The target was the bacterial nucleoid-associated protein bll8115. Its binding site ran along the N-terminal helix, a largely nonpolar surface rich in methionine and edged with glutamines, and took in a loop and residues near the C terminus.

Target sequence: MADFLGMMKQAAQLQSKMQEMQDALGNVEVEGISGGGLVVVRMTAKMDVKGVKIDPSLMKAEEREVLEDLLVTALGDARRKAEAAVQEKMQSLTGGLGLPPGLFGQ

The starting binder was an 80-residue miniprotein that met this surface with two helices.

Starting sequence: SEAEIERRIRAFERGLRREFDAFIRRVKRQFAADSPAVPDPDSFGGRMLRLMVRMLYGMFRAYMREAVKELREELRAEMQ

Predicted complex (target, then binder):
Amino acid sequence: MADFLGMMKQAAQLQSKMQEMQDALGNVEVEGISGGGLVVVRMTAKMDVKGVKIDPSLMKAEEREVLEDLLVTALGDARRKAEAAVQEKMQSLTGGLGLPPGLFGQ
Amino acid sequence: SEAEIERRIRAFERGLRREFDAFIRRVKRQFAADSPAVPDPDSFGGRMLRLMVRMLYGMFRAYMREAVKELREELRAEMQ
């Protein structure tokens, strides 16, 4: 019979590693970019926005709608990259522990 | 009989699931104690908890599949 206690020990190890990874994700930054670099948003993997850079060419009243559109785009890009960073860390975590890839399901 | 074997298999499954569910409840309590914002299921912490619980149940399902296979074979050997 498979060792239930052994499986429970592996589950506790996964729990512990997930906690450590959650703490570390606050130090992982990504950049969301739009307009070829005209707007850049820095964000952590925990979705904390750290800064925004806006090209001076967008600092005109007539460029307001373009700036707003590029901000939305850059924020969306940053969020997508933050989610990807979490997924990458999760895959690295399970690969390092020898766990089946199907456990992530996503 | 096969019916008796299946009855014992189901009892085995129920017993182990009860133990694992208790472990999951402890995981959830520890997570809530360490993260005051966790009650929001859409927060980062809430999303991470759901992911962790999903992974833990995935491990349990994989274990259970193999454990039931072994138990069924053992029970059939005993009832020859």

Every structure and every effect on binding described here was predicted by computation, not measured. All changes were made in the binder, and residues of the target are always identified as such.

## Round 1: position 16

Changing Leu16 to Tyr left computed binding about the same, and the change was not kept. Both side chains rested against target Phe4 from the first helix, so the aromatic ring reached no new partner.

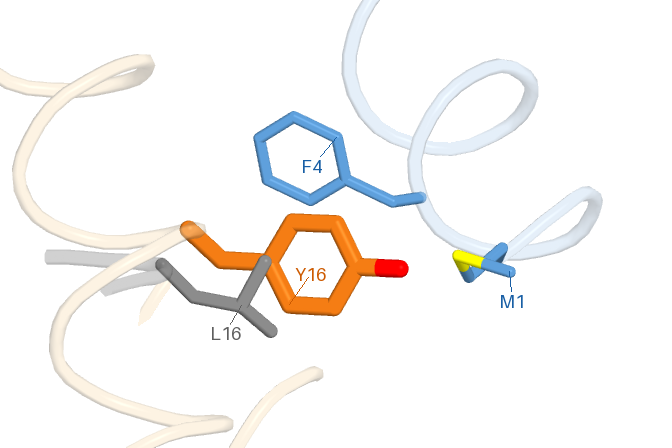
Leu16 to Tyr beside target Met1 and Phe4, with the old side chain gray, the new one orange and target residues blue. In every panel, a dashed line is a polar contact in that particular model; a bond that most other predictions lack is treated as absent in the text.

## Round 2: positions 48 and 58

Met48 to Leu with Gly58 to Val ranked lower than the start. On the second helix, Met48 had grazed target Met18, Met21, Gln22 and Val86, and Gly58 had lain just within reach of target Leu103. The variant could not be placed reliably, so its contacts offered no explanation.

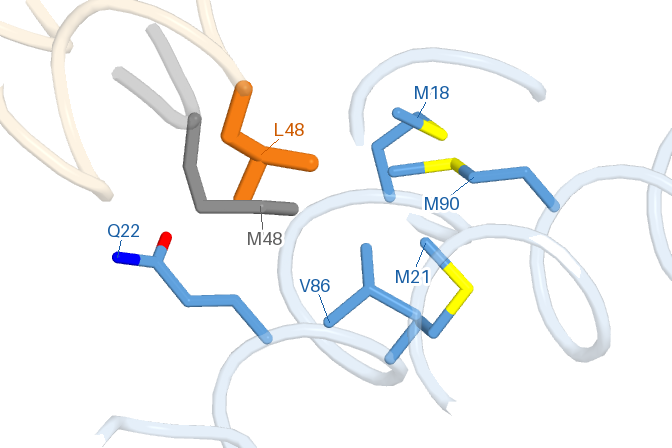
Met48 to Leu, with target Met18, Met21, Gln22, Val86 and Met90.

## Round 3: positions 27 and 70

With Val27 to Glu and Glu70 to Lys, the modelled interaction became far weaker. Val27 had leaned on target Gln15, and Glu70 had hydrogen-bonded to the backbone of target Met1. The new arrangement was uncertain; putting a charge at a packed position, reversing another, or both may have been responsible.

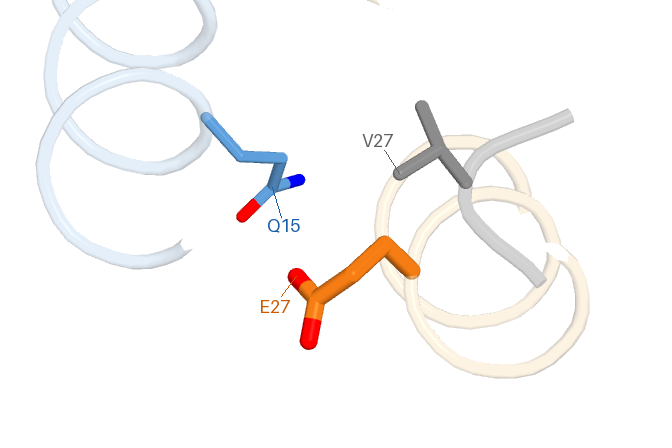
Val27 to Glu, with target Gln15.

## Round 4: positions 19 and 60

The pairing of Glu19 to Lys and Phe60 to Gln was disfavored by the calculation. Both original residues had touched target Phe4, and Phe60 also met target Met7. Losing an aromatic ring at this nonpolar patch was a plausible cost, although no dependable structure emerged to show it.

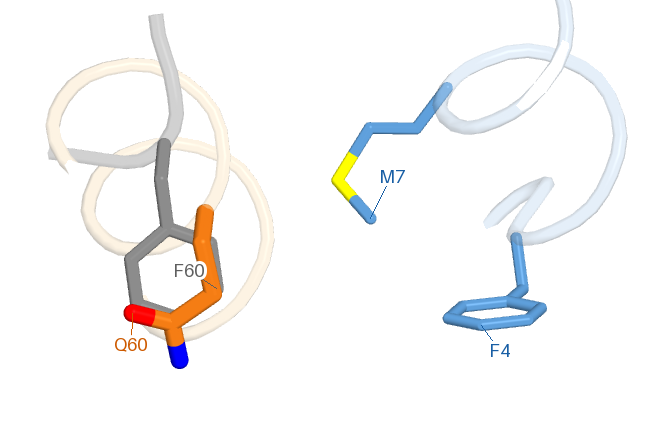
Phe60 to Gln, with target Phe4 and Met7.

## Round 5: positions 19 and 34

Glu19 to Gln and Asp34 to Arg together raised computed binding, and both were carried forward in the best design so far. Gln19 preserved the contact with target Phe4. Where Asp34 had only brushed target Gln19, the longer Arg34 lay against it and formed a salt bridge with target Asp23. That charge pairing suggested a reason for the gain, though neither change was tested alone.

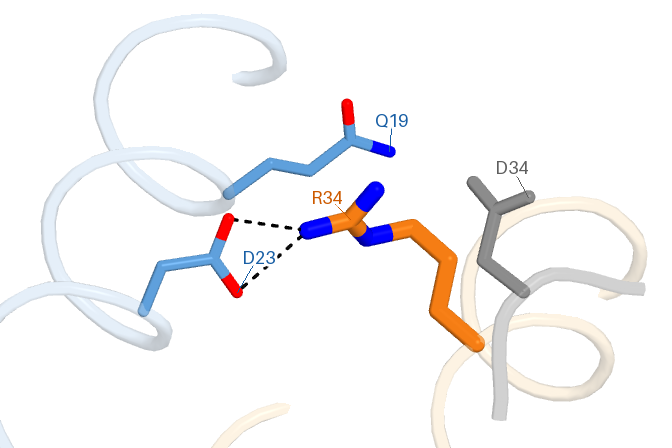
Asp34 to Arg, with target Gln19 and Asp23.

## Round 6: positions 54 and 67

Arg54 to Gln with Ala67 to Ile ranked below the best design so far. Arg54 had hydrogen-bonded to the backbone of target Phe104 and touched target Gln106, whereas Gln54 made no lasting contact. Ile67 met target Met1 more fully than alanine had, which apparently did not compensate.

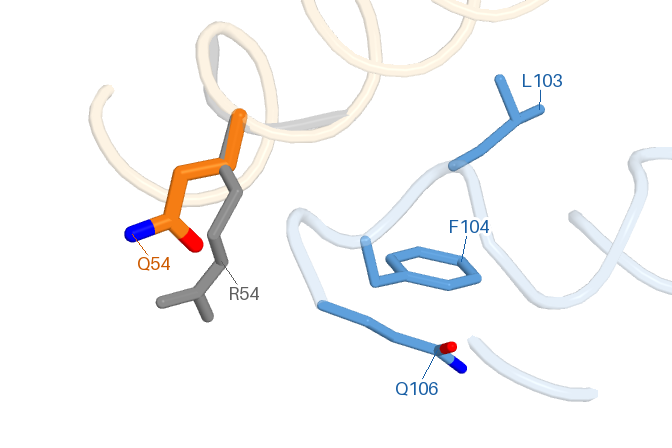
Arg54 to Gln, with target Leu103, Phe104 and Gln106.

## Round 7: positions 23 and 51

After Phe23 to Leu and Leu51 to Gln, computed binding fell sharply. Phe23 had covered target Met8 and Ala11, and Leu51 had sat against target Met90. The variant had no trustworthy placement, but shrinking one hydrophobic side chain and making another polar may have loosened both helices' hold at once.

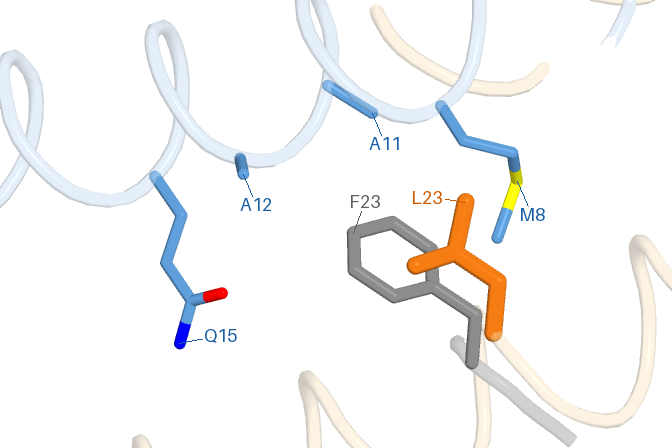
Phe23 to Leu, with target Met8, Ala11, Ala12 and Gln15.

## Round 8: position 48

The single change Met48 to Trp strengthened the modelled interaction and joined the best design so far. Methionine had only skimmed the surface. Tryptophan nestled among target Met18, Met21, Gln22, Leu25, Met90 and Phe104 and hydrogen-bonded to the backbone of target Met18, a residue that binder Leu51 now also reached. The broad indole ring appeared to fill an underused hydrophobic space while supplying a hydrogen-bond donor.

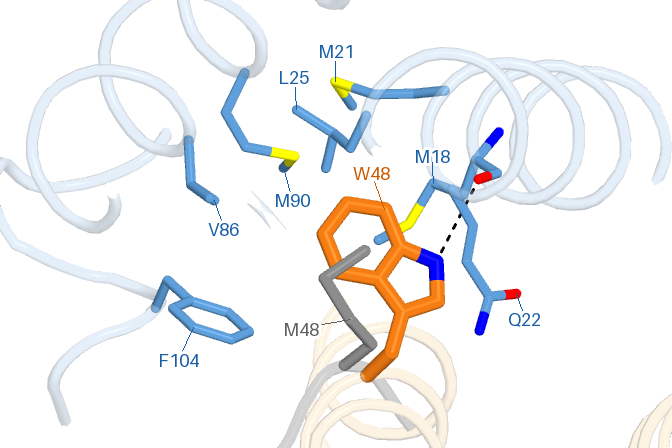
Met48 to Trp, with target Met18, Met21, Gln22, Leu25, Met90 and Phe104.

## Round 9: positions 60 and 70

Phe60 to Ile, made with Glu70 to Ala, lowered computed binding. Ile60 lost the ring's contact with target Phe4 and scarcely reached target Met7, while binder Tyr63 lost touch with target Asp3. Ala70 removed a negative charge near that same aspartate, which would ordinarily help, so the lost aromatic packing seemed the likelier cause.

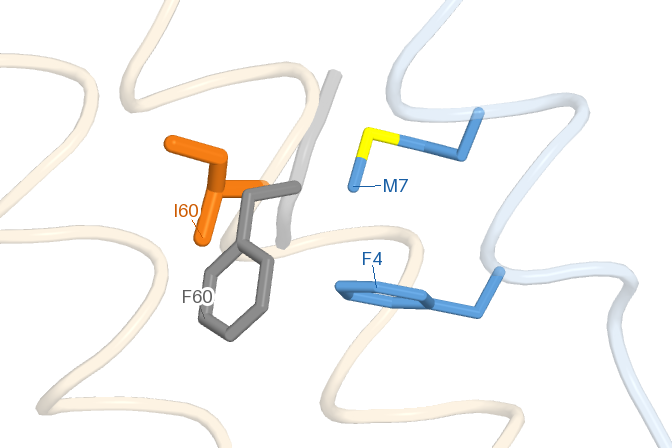
Phe60 to Ile, with target Phe4 and Met7.

## Round 10: positions 47 and 59

Arg47 to Met and Met59 to Leu left the ranking essentially unchanged, and neither was retained. Position 47 gave up its contact with target Phe104. Leu59 stayed on target Gln10 and Ala11 but traded target Leu14 for Leu103, and binder Phe20 picked up target Ala11. These gains and losses may have balanced.

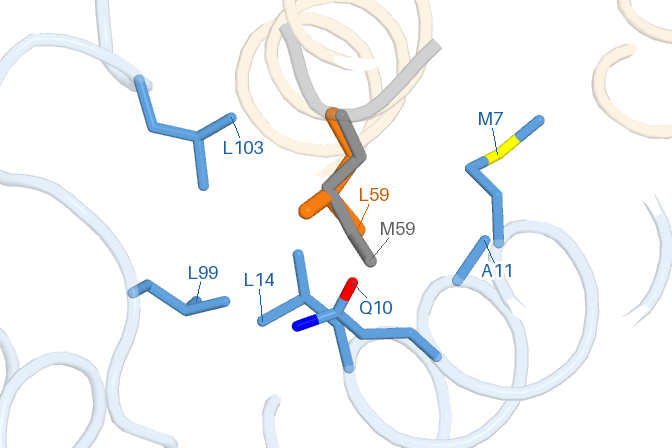
Met59 to Leu, with target Gln10, Ala11, Leu14 and Leu103.

## Round 11: positions 48 and 63

Trp48 to Met combined with Tyr63 to Phe was strongly disfavored by the calculation. Of the tryptophan's partners, Met48 kept only target Met21, and binder Met55 lost target Met18. Phe63 still lay against target Asp3, Phe4 and Met7 but, lacking the hydroxyl, made no hydrogen bond to the backbone of target Phe4. Each change thus removed a bond to the target backbone, which probably compounded the lost packing.

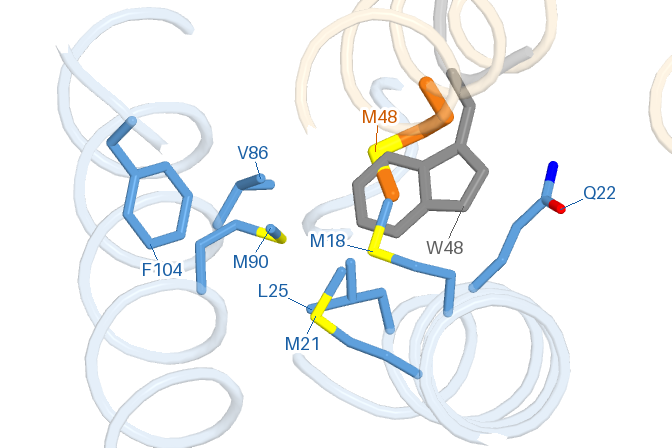
Trp48 to Met, with target Met18, Met21, Gln22, Leu25, Met90 and Phe104.

## Round 12: positions 30 and 55

The variant carrying Gln30 to Met and Met55 to Lys ranked far lower. Gln30 had hydrogen-bonded to target Gln15, and Met55 had been tucked against target Leu14, Met18 and Met90. Although the new binding mode was unresolved, a charge in such oily surroundings would be expected to be costly, as might the loss of the amide.

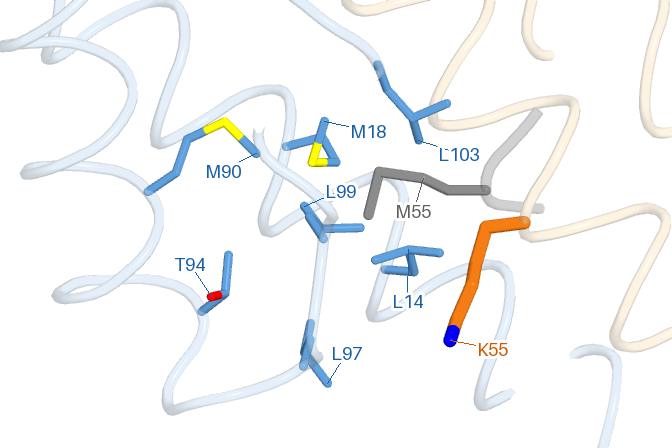
Met55 to Lys, with target Leu14, Met18, Met90 and neighboring residues.

## Round 13: positions 44 and 51

Phe44 to Leu and Leu51 to Met weakened the modelled interaction. Leu44 remained on target Lys46 but exchanged target Phe104 for Val86. Leu51 had fitted against target Met18, Met90 and Leu103, whereas Met51 merely brushed target Met18 and Leu93. Both replacements were nonpolar, suggesting that shape mattered at one or both positions.

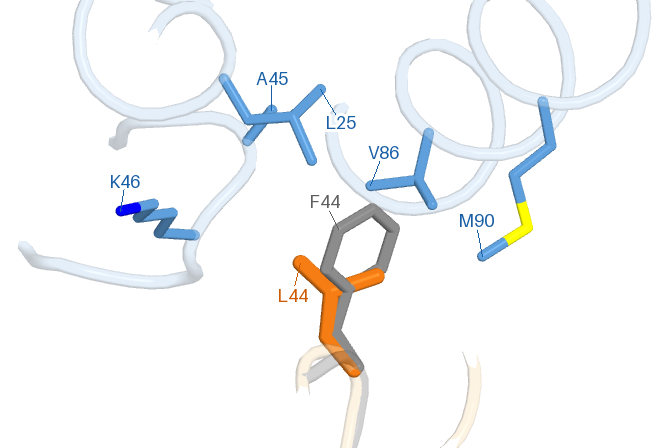
Phe44 to Leu, with the old binder overlaid on the new pose beside target Leu25, Ala45, Lys46, Val86 and Met90.

## Round 14: position 12

Phe12 to Leu made no appreciable difference to computed binding and was set aside. In the best design so far, Phe12 had no persistent target contact, and leucine only grazed target Met1, consistent with a position at the fringe of the interface.

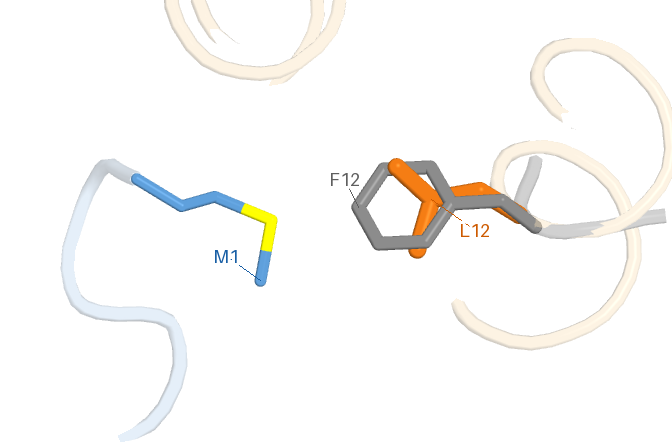
Phe12 to Leu, with target Met1.

## Round 15: positions 55 and 73

Met55 to Leu with Glu73 to Ala ranked about level with the best design so far, which stayed in place. Leu55 kept target Met18 but not target Leu14 or Met90, and neither residue at position 73 engaged the target. Compared with round 12, this hinted that nonpolar character mattered more at position 55 than the exact contacts.

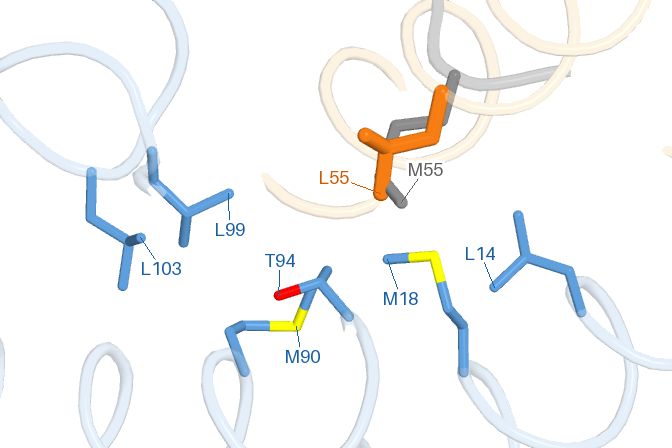
Met55 to Leu, with target Leu14, Met18, Met90 and neighboring residues.

## Round 16: positions 20 and 44

When Phe20 to Met accompanied Phe44 to Leu, computed binding went down. Phe20 had rested on target Met7 and Met8, but Met20 hardly reached the former. Position 44 moved from target Lys46 and Phe104 to target Met47 and Val86. Elsewhere, binder Phe60 shifted from target Phe4 to target Met8 and Ala11, binder Met55 lost target Met90, and binder Glu70 gained a hydrogen bond to the backbone of target Ala2. Without the two rings, the binder seemed to settle differently.

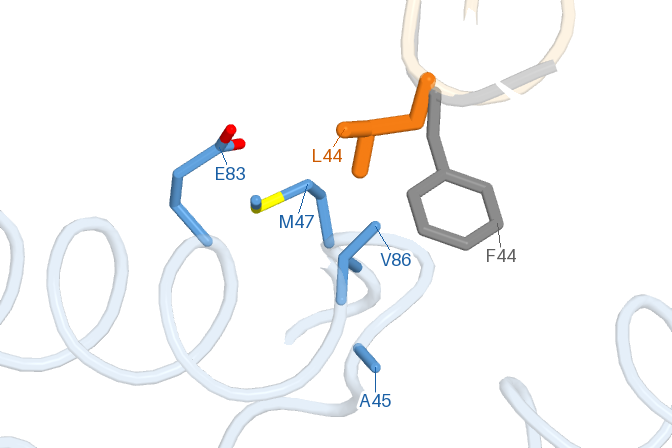
Phe44 to Leu, with the old binder overlaid on the new pose beside target Ala45, Met47, Glu83 and Val86.

## Round 17: positions 48 and 60

Trp48 to Phe plus Phe60 to Leu gave a weaker modelled interaction. Phe48 retained target Met18, Met21 and Gln22 but lost the backbone hydrogen bond and the reach to target Leu25, Met90 and Phe104. Leu60 made only glancing contact with target Phe4 and Met7, and binder Leu51 came away from target Met18. Either smaller side chain could have contributed.

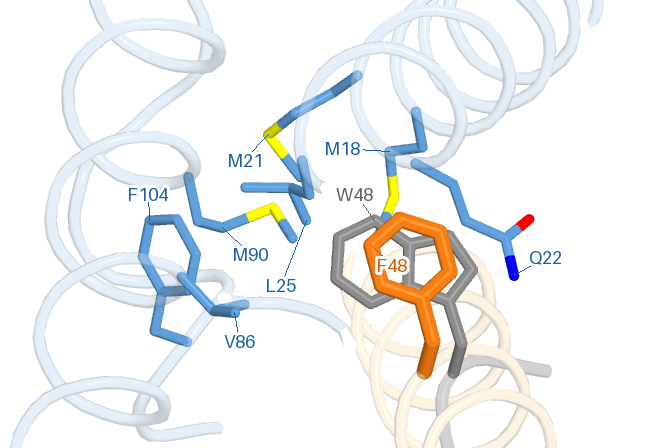
Trp48 to Phe, with target Met18, Met21, Gln22, Leu25, Met90 and Phe104.

## Round 18: position 46

Gly46 to Ala was neither favored nor disfavored by the calculation and was not adopted in this round. Neither residue held a contact with the target. Binder Arg34 stopped resting on target Gln19, with no evident cost.

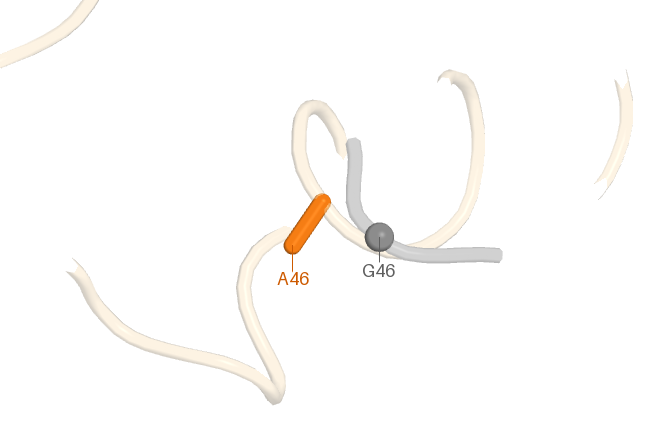
Gly46 to Ala, with no target residue near enough to be drawn.

## Round 19: positions 45 and 46

With Gly45 to Asp and Gly46 to Ala, computed binding went up, and both changes were kept. Gly45 had scarcely met target Gln22, whereas Asp45 lay against it, hydrogen-bonded to it and formed a salt bridge with target Lys46. Because Ala46 again made no steady contact and had been neutral alone, the gain most likely came from the aspartate.

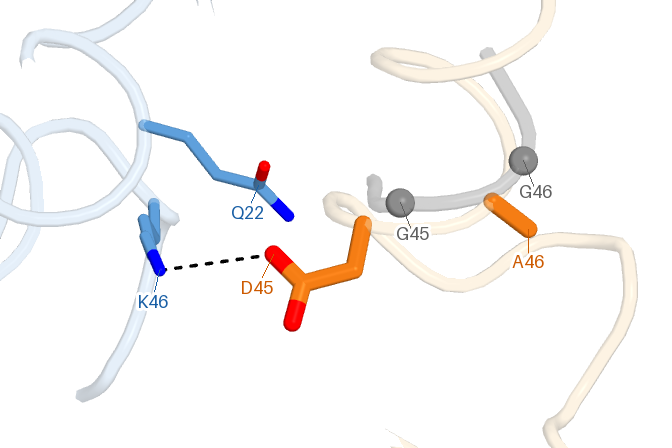
Gly45 to Asp and Gly46 to Ala, with target Gln22 and Lys46.

## The resulting design

The design from round 19 was the best overall and ranked far higher than the start, with a confidently predicted interface. It carried Glu19 to Gln, Asp34 to Arg, Gly45 to Asp, Gly46 to Ala and Met48 to Trp.

Final sequence: SEAEIERRIRAFERGLRRQFDAFIRRVKRQFAARSPAVPDPDSFDARWLRLMVRMLYGMFRAYMREAVKELREELRAEMQ

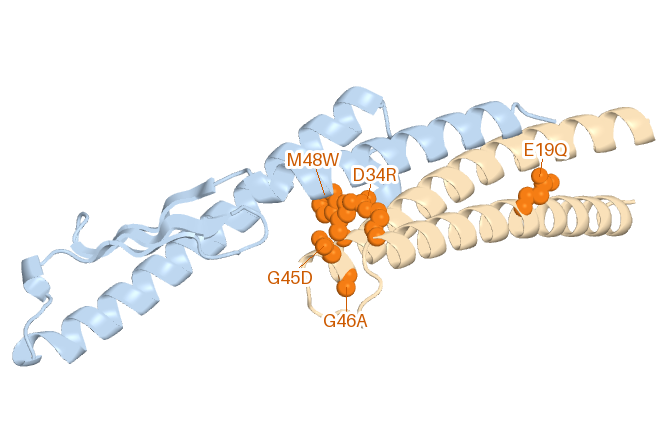
The whole final complex, with the target pale blue, the binder pale orange and side chains that differ from the start as orange spheres.

## What the predictions favored

The predictions favored a continuous hydrophobic face along the target's N-terminal helix. The clearest preference was for tryptophan at binder position 48, spanning target Met18, Met21, Leu25 and Met90 with a hydrogen bond to the backbone. Binder Leu51, Met52, Met55, Leu56 and Met59 continued this face, while binder Phe20, Phe23, Phe60 and Tyr63 covered the stretch from target Phe4 to Ala11, and binder Phe44 lay on target Leu25 and Lys46. At the rim, the favored design had complementary polar groups: Arg34 for target Asp23, Asp45 for target Gln22 and Lys46, and Gln30 for target Gln15.

The calculation disfavored variants with smaller side chains in place of the aromatics at binder positions 20, 23, 44, 48, 60 and 63, and those with polar or charged residues at 27, 51, 55 and 60, although these losses all came from paired changes. Leucine was tolerated at 12, 55 and 59, as was tyrosine at 16. Overall, predicted binding was best served by keeping the large rings, leaving the center nonpolar and placing charges at the edge opposite their partners.